Fitting a helical minibinder to an acidic, aromatic sheet

A surface that mixes carboxylates with aromatic rings poses two chemical problems at once: the rings offer nonpolar area to bury, while the acids beside them must keep their water or find polar partners. The site considered here, on a DUF4377 domain-containing protein from Lutibacter, spread such a mixture across several strands and their adjoining loops.

Target sequence: MKALLTFFTIISLAFGKNDQEVFTMKAIFDGFEDDTYFFTDSEDETYYIQEVTAEVTKTYDLKDIKYNGKTFNVTYETQKRIDENNEPYEVFVITKLTLVE

Starting minibinder, 93 residues: DKRELRRQIRRLIEQVRELIDRLQRNGRNSRRARITIYLLRRLRRKLVDLERDVRNSRFRDVRDLARAFRRKVRFFRRVARAIEKFLRRRARQ

The two are predicted to dock like this:
């Protein structure tokens, strides 16, 4: 039964949604516009990140246009927020950023 | 002119509403879709505020408001293209 257990483990890792709520990607930074940070990965998929931690901003202030077009290893997660009507919502927050080359 | 700019803003507000409705029908179960719906609702609020600002503005201010509107249109187009791709991929699954 080793093969069946290994198969389920592989499937679980591949579908590891909700386990960590933390994601990583290698992506090109496409700019900051309208309170949103845009990234494009190697599959041409667009990601809209709402926030960046203060710690990351000390290293890379992504509102600086010199970073437009640069490739990063991006770590981000979902976090909960409360809007002005006291209603909950979720955002993506970058928690780690490493410039590639 | 103010009347044409207000008409254009209202048209974009309707387009944003339609895109939200499509996401709610076809993608609401994913966290990415829910966050995108929040982003579009925020854009809608900003457009409503912008339309009000145009209504209340003097003629001399309209050029700056039109420029702000064009930035919102560009932003919407970026998001709409990405959503269309997302929905196409989901329809194939």
């Amino acid at each position: 039964m080793k093969a069946l257990l290994t198969f389920f483990t592989i499937i679980s890792l591949a579908f590891g949604k909700n386990d960590q709520e933390v994601f990583t990607m290698k992506a090109i930074f496409d700019g900051f516009e309208d309170d949103t940070y845009f990234f494009t990965d190697s599959e041409d998929e667009t990601y809209y990140i709402q926030e960046v931690t203060a710690e990351v901003t000390k290293t890379y202030d992504l509102k600086d246009i010199k970073y437009n077009g640069k490739t990063f290893n991006v770590t981000y997660e979902t976090q909960k927020r409360i809007d002005e009507n006291n209603e909950p919502y979720e955002v993506f927050v970058i928690t780690k950023l490493t410039l590639v080359e | 002119d103010k009347r044409e700019l207000r008409r254009q803003i209202r048209r974009l507000i309707e387009q944003v509403r339609e895109l939200i409705d499509r996401l709610q029908r076809n993608g609401r179960n994913s966290r990415r879709a829910r966050i995108t719906i929040y982003l579009l609702r925020r854009l809608r609020r900003k457009l409503v505020d912008l339309e009000r600002d145009v209504r209340n503005s003097r003629f001399r201010d309209v050029r700056d408001l039109a420029r702000a509107f064009r930035r919102k249109v560009r932003f919407f187009r970026r998001v709409a293209r990405a959503i269309e791709k997302f929905l196409r991929r989901r329809a194939r699954q």

All structures and binding outcomes described here were computational estimates, and none was measured. The binder faced the site with its second and third helices. Each variant was made from, and compared with, the working design, meaning the best design up to that point.

The mutation R78→Y left predicted binding essentially unchanged. In helix 3, the arginine had formed a salt bridge with target E33, hydrogen-bonded to the backbone of D30 and rested against F38. Tyrosine kept only the F38 contact, suggesting that a ring could compensate for the lost polar interactions. The starting design was retained.

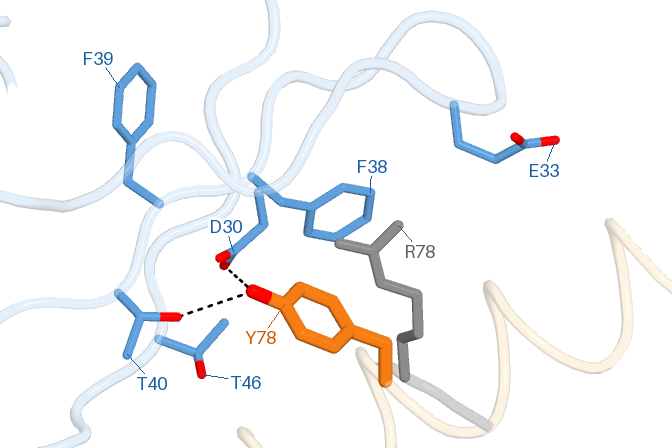
R78→Y near target D30, E33 and F38, with the old side chain gray, the new one orange and target residues blue. In every panel, a dashed line is a polar contact in that particular model; the discussion ignores those that don't recur across predictions.

For K72→E/R74→G, predicted affinity was much lower. These helix 3 residues had paired with target D34 and E33, respectively, and the variant could not be placed reliably. Charge repulsion, lost salt bridges and a helix loosened by glycine were all plausible contributors.

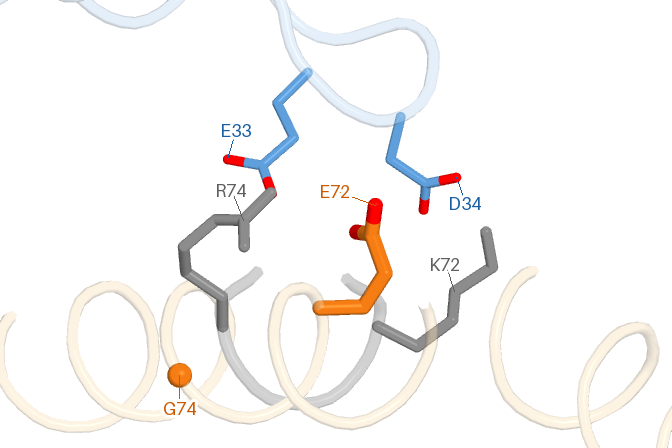
K72→E/R74→G beside target E33 and D34, overlaid on the working design's pose.

Y38→L/R78→K was disfavored by the calculation. Binder Y38, in helix 2, had leaned on target Y89, while R78 had reached target D30, E33 and F38. Lysine preserved the charge but lacked arginine's flat guanidinium group. No dependable binding arrangement emerged, and neither mutation could be blamed alone.

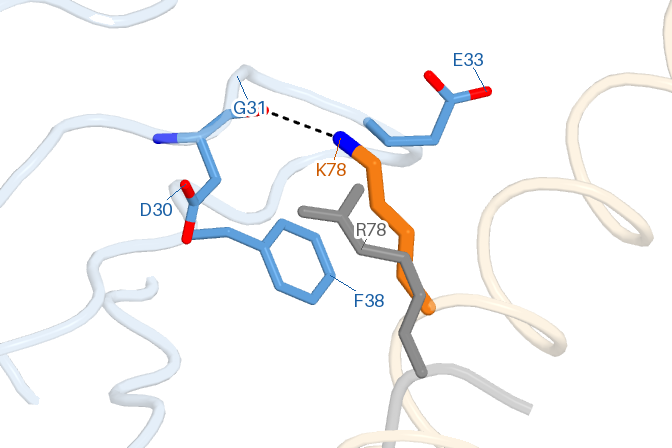
R78→K with target D30, E33 and F38.

R31→G/F75→R was predicted to weaken binding greatly. In helix 2, R31 had paired with target E21 and E90; in helix 3, F75 had lain across target E33, D34, T36 and F38. The variant's placement was uncertain. Arginine may have been a poor substitute for a ring despite the nearby acids, although removing the R31 side chain could also have mattered.

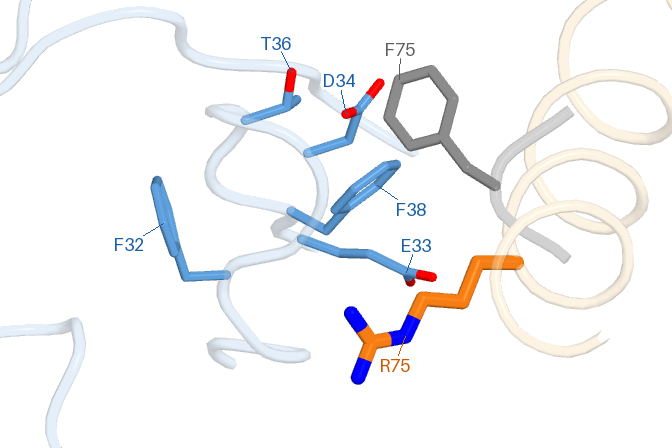
F75→R among target E33, D34, T36 and F38, overlaid on the working design's pose.

With V79→Y, predicted binding was reduced. Both side chains reached from helix 3 to target F38 and Y48, so the larger one won no new partners, and binder R42 lost its hydrogen bond to the backbone of target D34. The space beside the two rings probably suited a compact residue better.

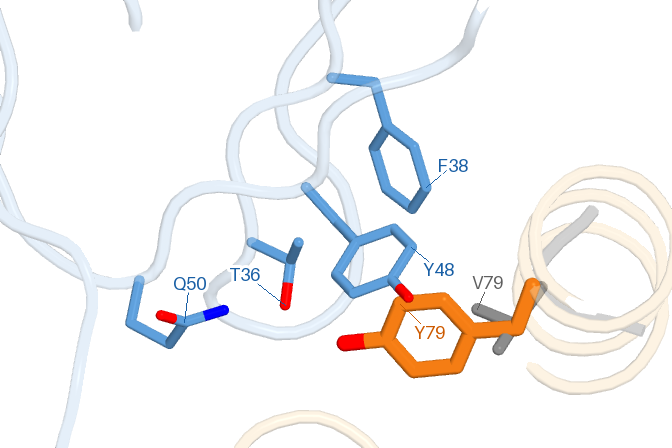
V79→Y beside target F38 and Y48.

The calculation strongly disfavored L39→F/R78→A. L39, in helix 2, had touched target Y48, and the variant had no reliable bound position. Phenylalanine may have crowded that spot, while alanine was probably too short to cover target F38 as arginine and tyrosine had.

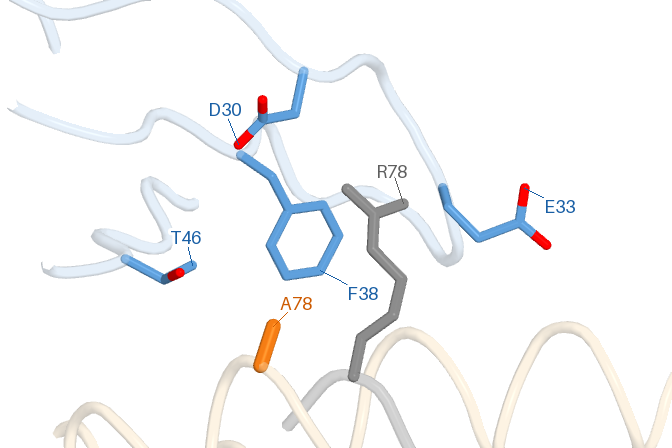
R78→A near target D30, E33 and F38.

F75→H/K85→R gave a much lower predicted affinity. K85, late in helix 3, had bound both the carboxylate and the backbone of target D44. The new contacts could not be established, but arginine conserved that charge, whereas histidine made the ring facing target T36 and F38 smaller and more polar.

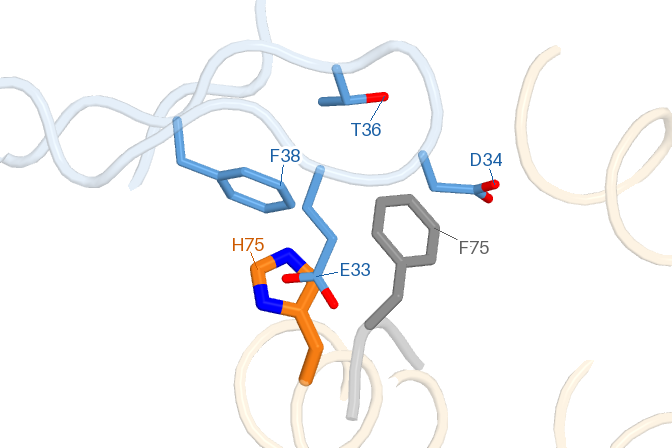
F75→H with target E33, D34, T36 and F38, overlaid on the working design's pose.

Predicted binding was sharply reduced for T36→V/R89→E. The binder's T36, in helix 2, had only grazed target Y48, while R89, in helix 3, had engaged target E45 and the backbone of E43. No convincing complex was obtained. Repulsion between glutamate and these acids was a reasonable explanation, though the valine's effect was not separated.

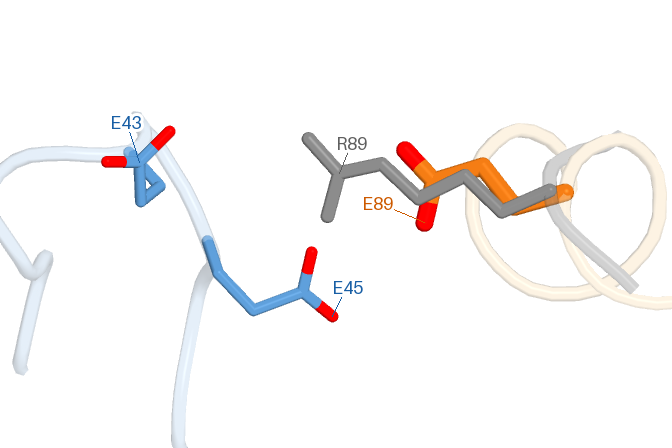
R89→E near target E43 and E45, overlaid on the working design's pose.

Y38→N/R42→M was predicted to strengthen binding greatly. Position 38 exchanged its contact with target Y89 for a hydrogen bond to Q50. One turn along helix 2, position 42 gave up hydrogen bonds to target T36 and the backbone of D34 and D35, and methionine settled against Q50 too. Binder R31 meanwhile left target E21 for F23 and Y76. The pair apparently let the helix seat better, and both mutations entered the working design.

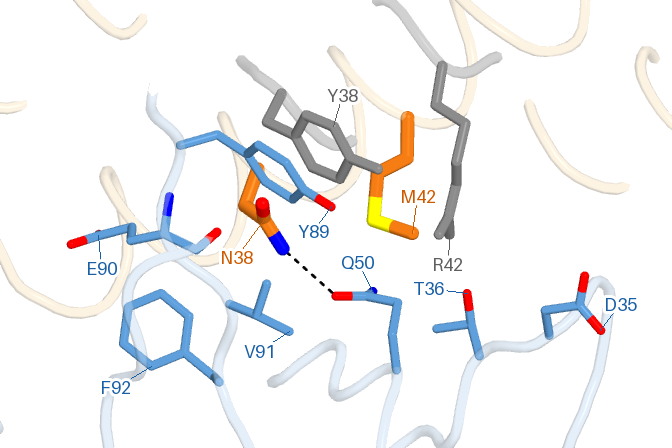
Y38→N/R42→M with target D35, T36, Q50 and Y89.

R89→M made little difference to predicted affinity and was not kept. The salt bridge to target E45 disappeared, methionine found no lasting partner, and binder K85 lost its salt bridge to target D44. These peripheral ion pairs seemed to add little, perhaps because water competed for them.

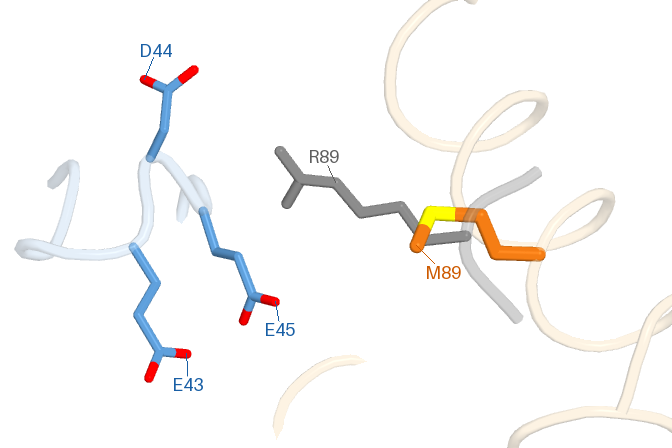
R89→M beside target E43, D44 and E45.

For R31→H/F86→S, predicted affinity was higher. Histidine preserved arginine's contacts with target F23 and Y76, including the hydrogen bond to Y76. In helix 3, serine replaced a ring that had scarcely reached target E45 and formed a hydrogen bond to that acid. Either a more rigid side chain at 31 or a better polar match at 86 could have helped, and both were carried forward.

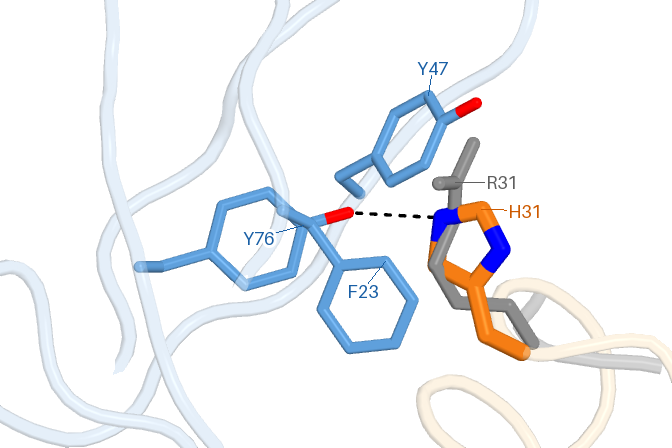
R31→H among target F23, Y47 and Y76.

T36→L/L43→G, both in helix 2, was heavily disfavored by the calculation. Leucine still met target Y48, as threonine by now did, and glycine lost only a marginal contact with target D34, yet the binder shifted on the site. Extra bulk at 36 or a less stable helix may have been responsible.

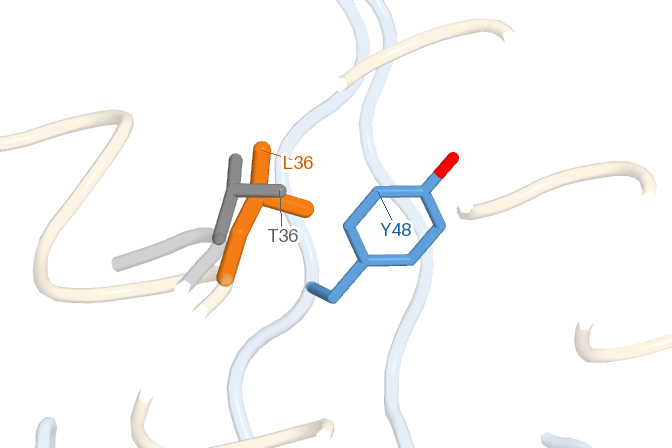
Binder T36→L against target Y48.

With K85→R alone, predicted binding was about the same, and lysine stayed. Either residue formed a salt bridge with target D44. Although the working design had since changed, this pointed to F75→H as the likelier cause of the earlier loss when the two were combined.

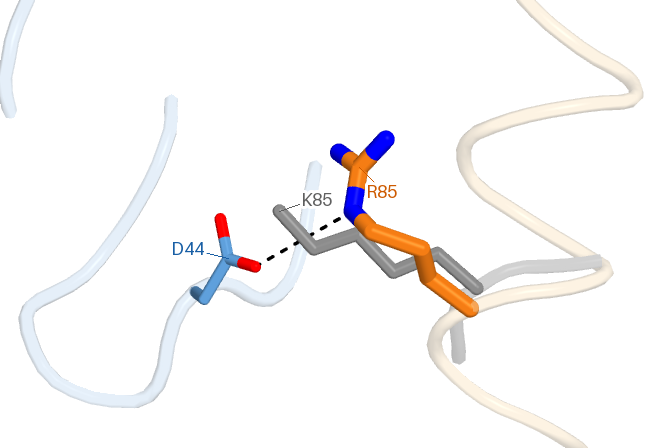
K85→R beside target D44.

I35→Q was predicted to weaken binding. From helix 2, isoleucine had nestled among target Y47, Y48, Y76 and F92. Glutamine gained a hydrogen bond to the Y48 backbone but lost Y47 and Y76, suggesting that nonpolar coverage of this aromatic cluster was worth more than the added bond.

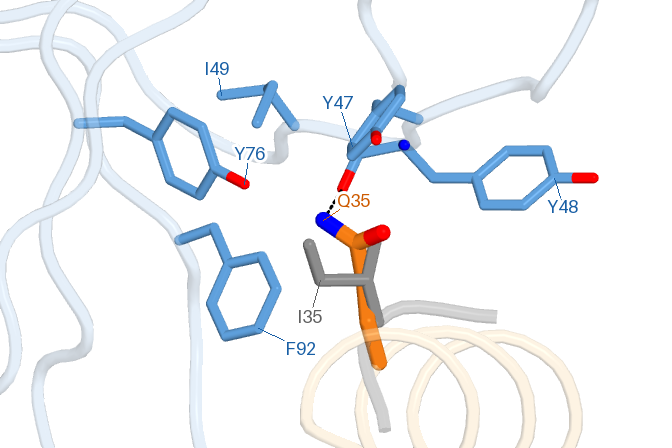
I35→Q among target Y47, Y48, Y76 and F92.

R78→T/I83→L lowered predicted affinity substantially. Threonine kept none of arginine's contacts with target D30, E33 and F38, and leucine, also in helix 3, lost a glancing contact with target Y48. Binder V79 came away from target F38, and binder T36 from Y48. Given the tolerance for tyrosine at 78, uncovering these rings seemed a better explanation than lost charge, although the two mutations were not separated.

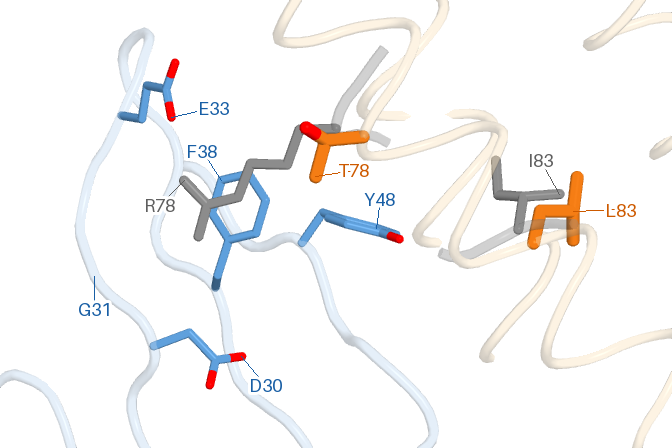
R78→T/I83→L with target D30, E33, F38 and Y48.

After L39→D, predicted binding was greatly reduced. Leucine had covered target T36 and Y48, and with aspartate the binder could not be positioned with confidence. The likely costs were the loss of nonpolar contact and the burial of a carboxylate against an already acidic protein.

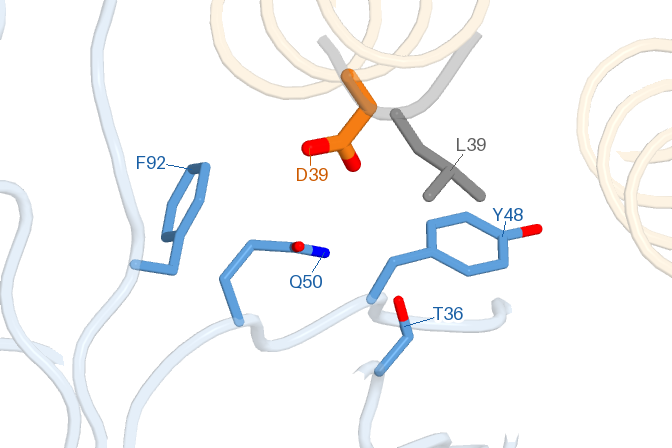
L39→D near target T36, Y48, Q50 and F92.

A82→G was favored by the calculation and joined the working design. In helix 3, alanine had lightly brushed target T46 and Y48, and glycine brushed only Y48. Elsewhere, binder R34 gained contact with target F92 as binder N38 lost it. These small changes did not explain the result, particularly as glycine usually destabilizes helices.

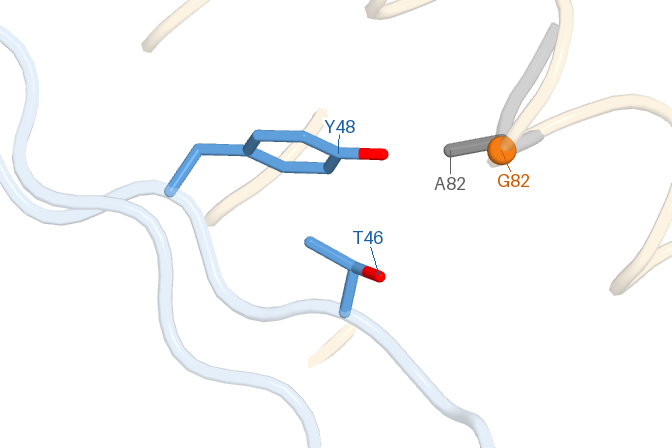
A82→G beside target T46 and Y48.

The best design overall carried R31→H/Y38→N/R42→M/A82→G/F86→S. Its interface was modelled with confidence, and its predicted affinity was far higher than that of the start.

Final sequence: DKRELRRQIRRLIEQVRELIDRLQRNGRNSHRARITINLLRMLRRKLVDLERDVRNSRFRDVRDLARAFRRKVRFFRRVARGIEKSLRRRARQ

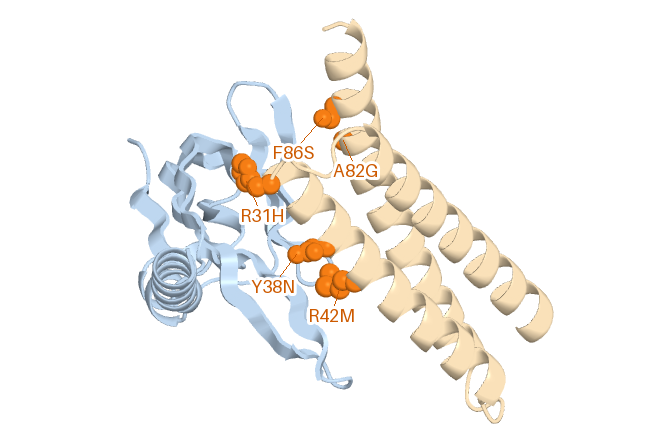
The final complex, with the target pale blue, the binder pale orange and side chains that differ from the start as orange spheres.

Taken together, the predictions favored a closely fitted nonpolar center. Binder I35 and L39 supplied aliphatic side chains around target Y48, compact V79 met target F38 and Y48, and F75 laid a ring on target T36 and F38. Position 78 appeared to need a large side chain that reached target F38, either arginine or tyrosine. Around this center, the calculation favored binder N38 together with M42, which ended up against the target's E90 backbone and Q50, and H31 together with S86, which hydrogen-bonded to target Y76 and E45. It also preferred glycine to alanine at 82.

At the rim, binder K46 and K72 paired with the target's D34–D35 loop, and R32, K85 and R89 with its D44–E45 stretch, although the charge at 89 was dispensable. The predictions argued against polar or charged residues in the nonpolar center and against a bulky ring at 79. Less certainly, because the evidence came from paired mutations, they also argued against extra bulk at binder positions 36 and 39, short side chains at 78, and acidic residues facing the target's own acids.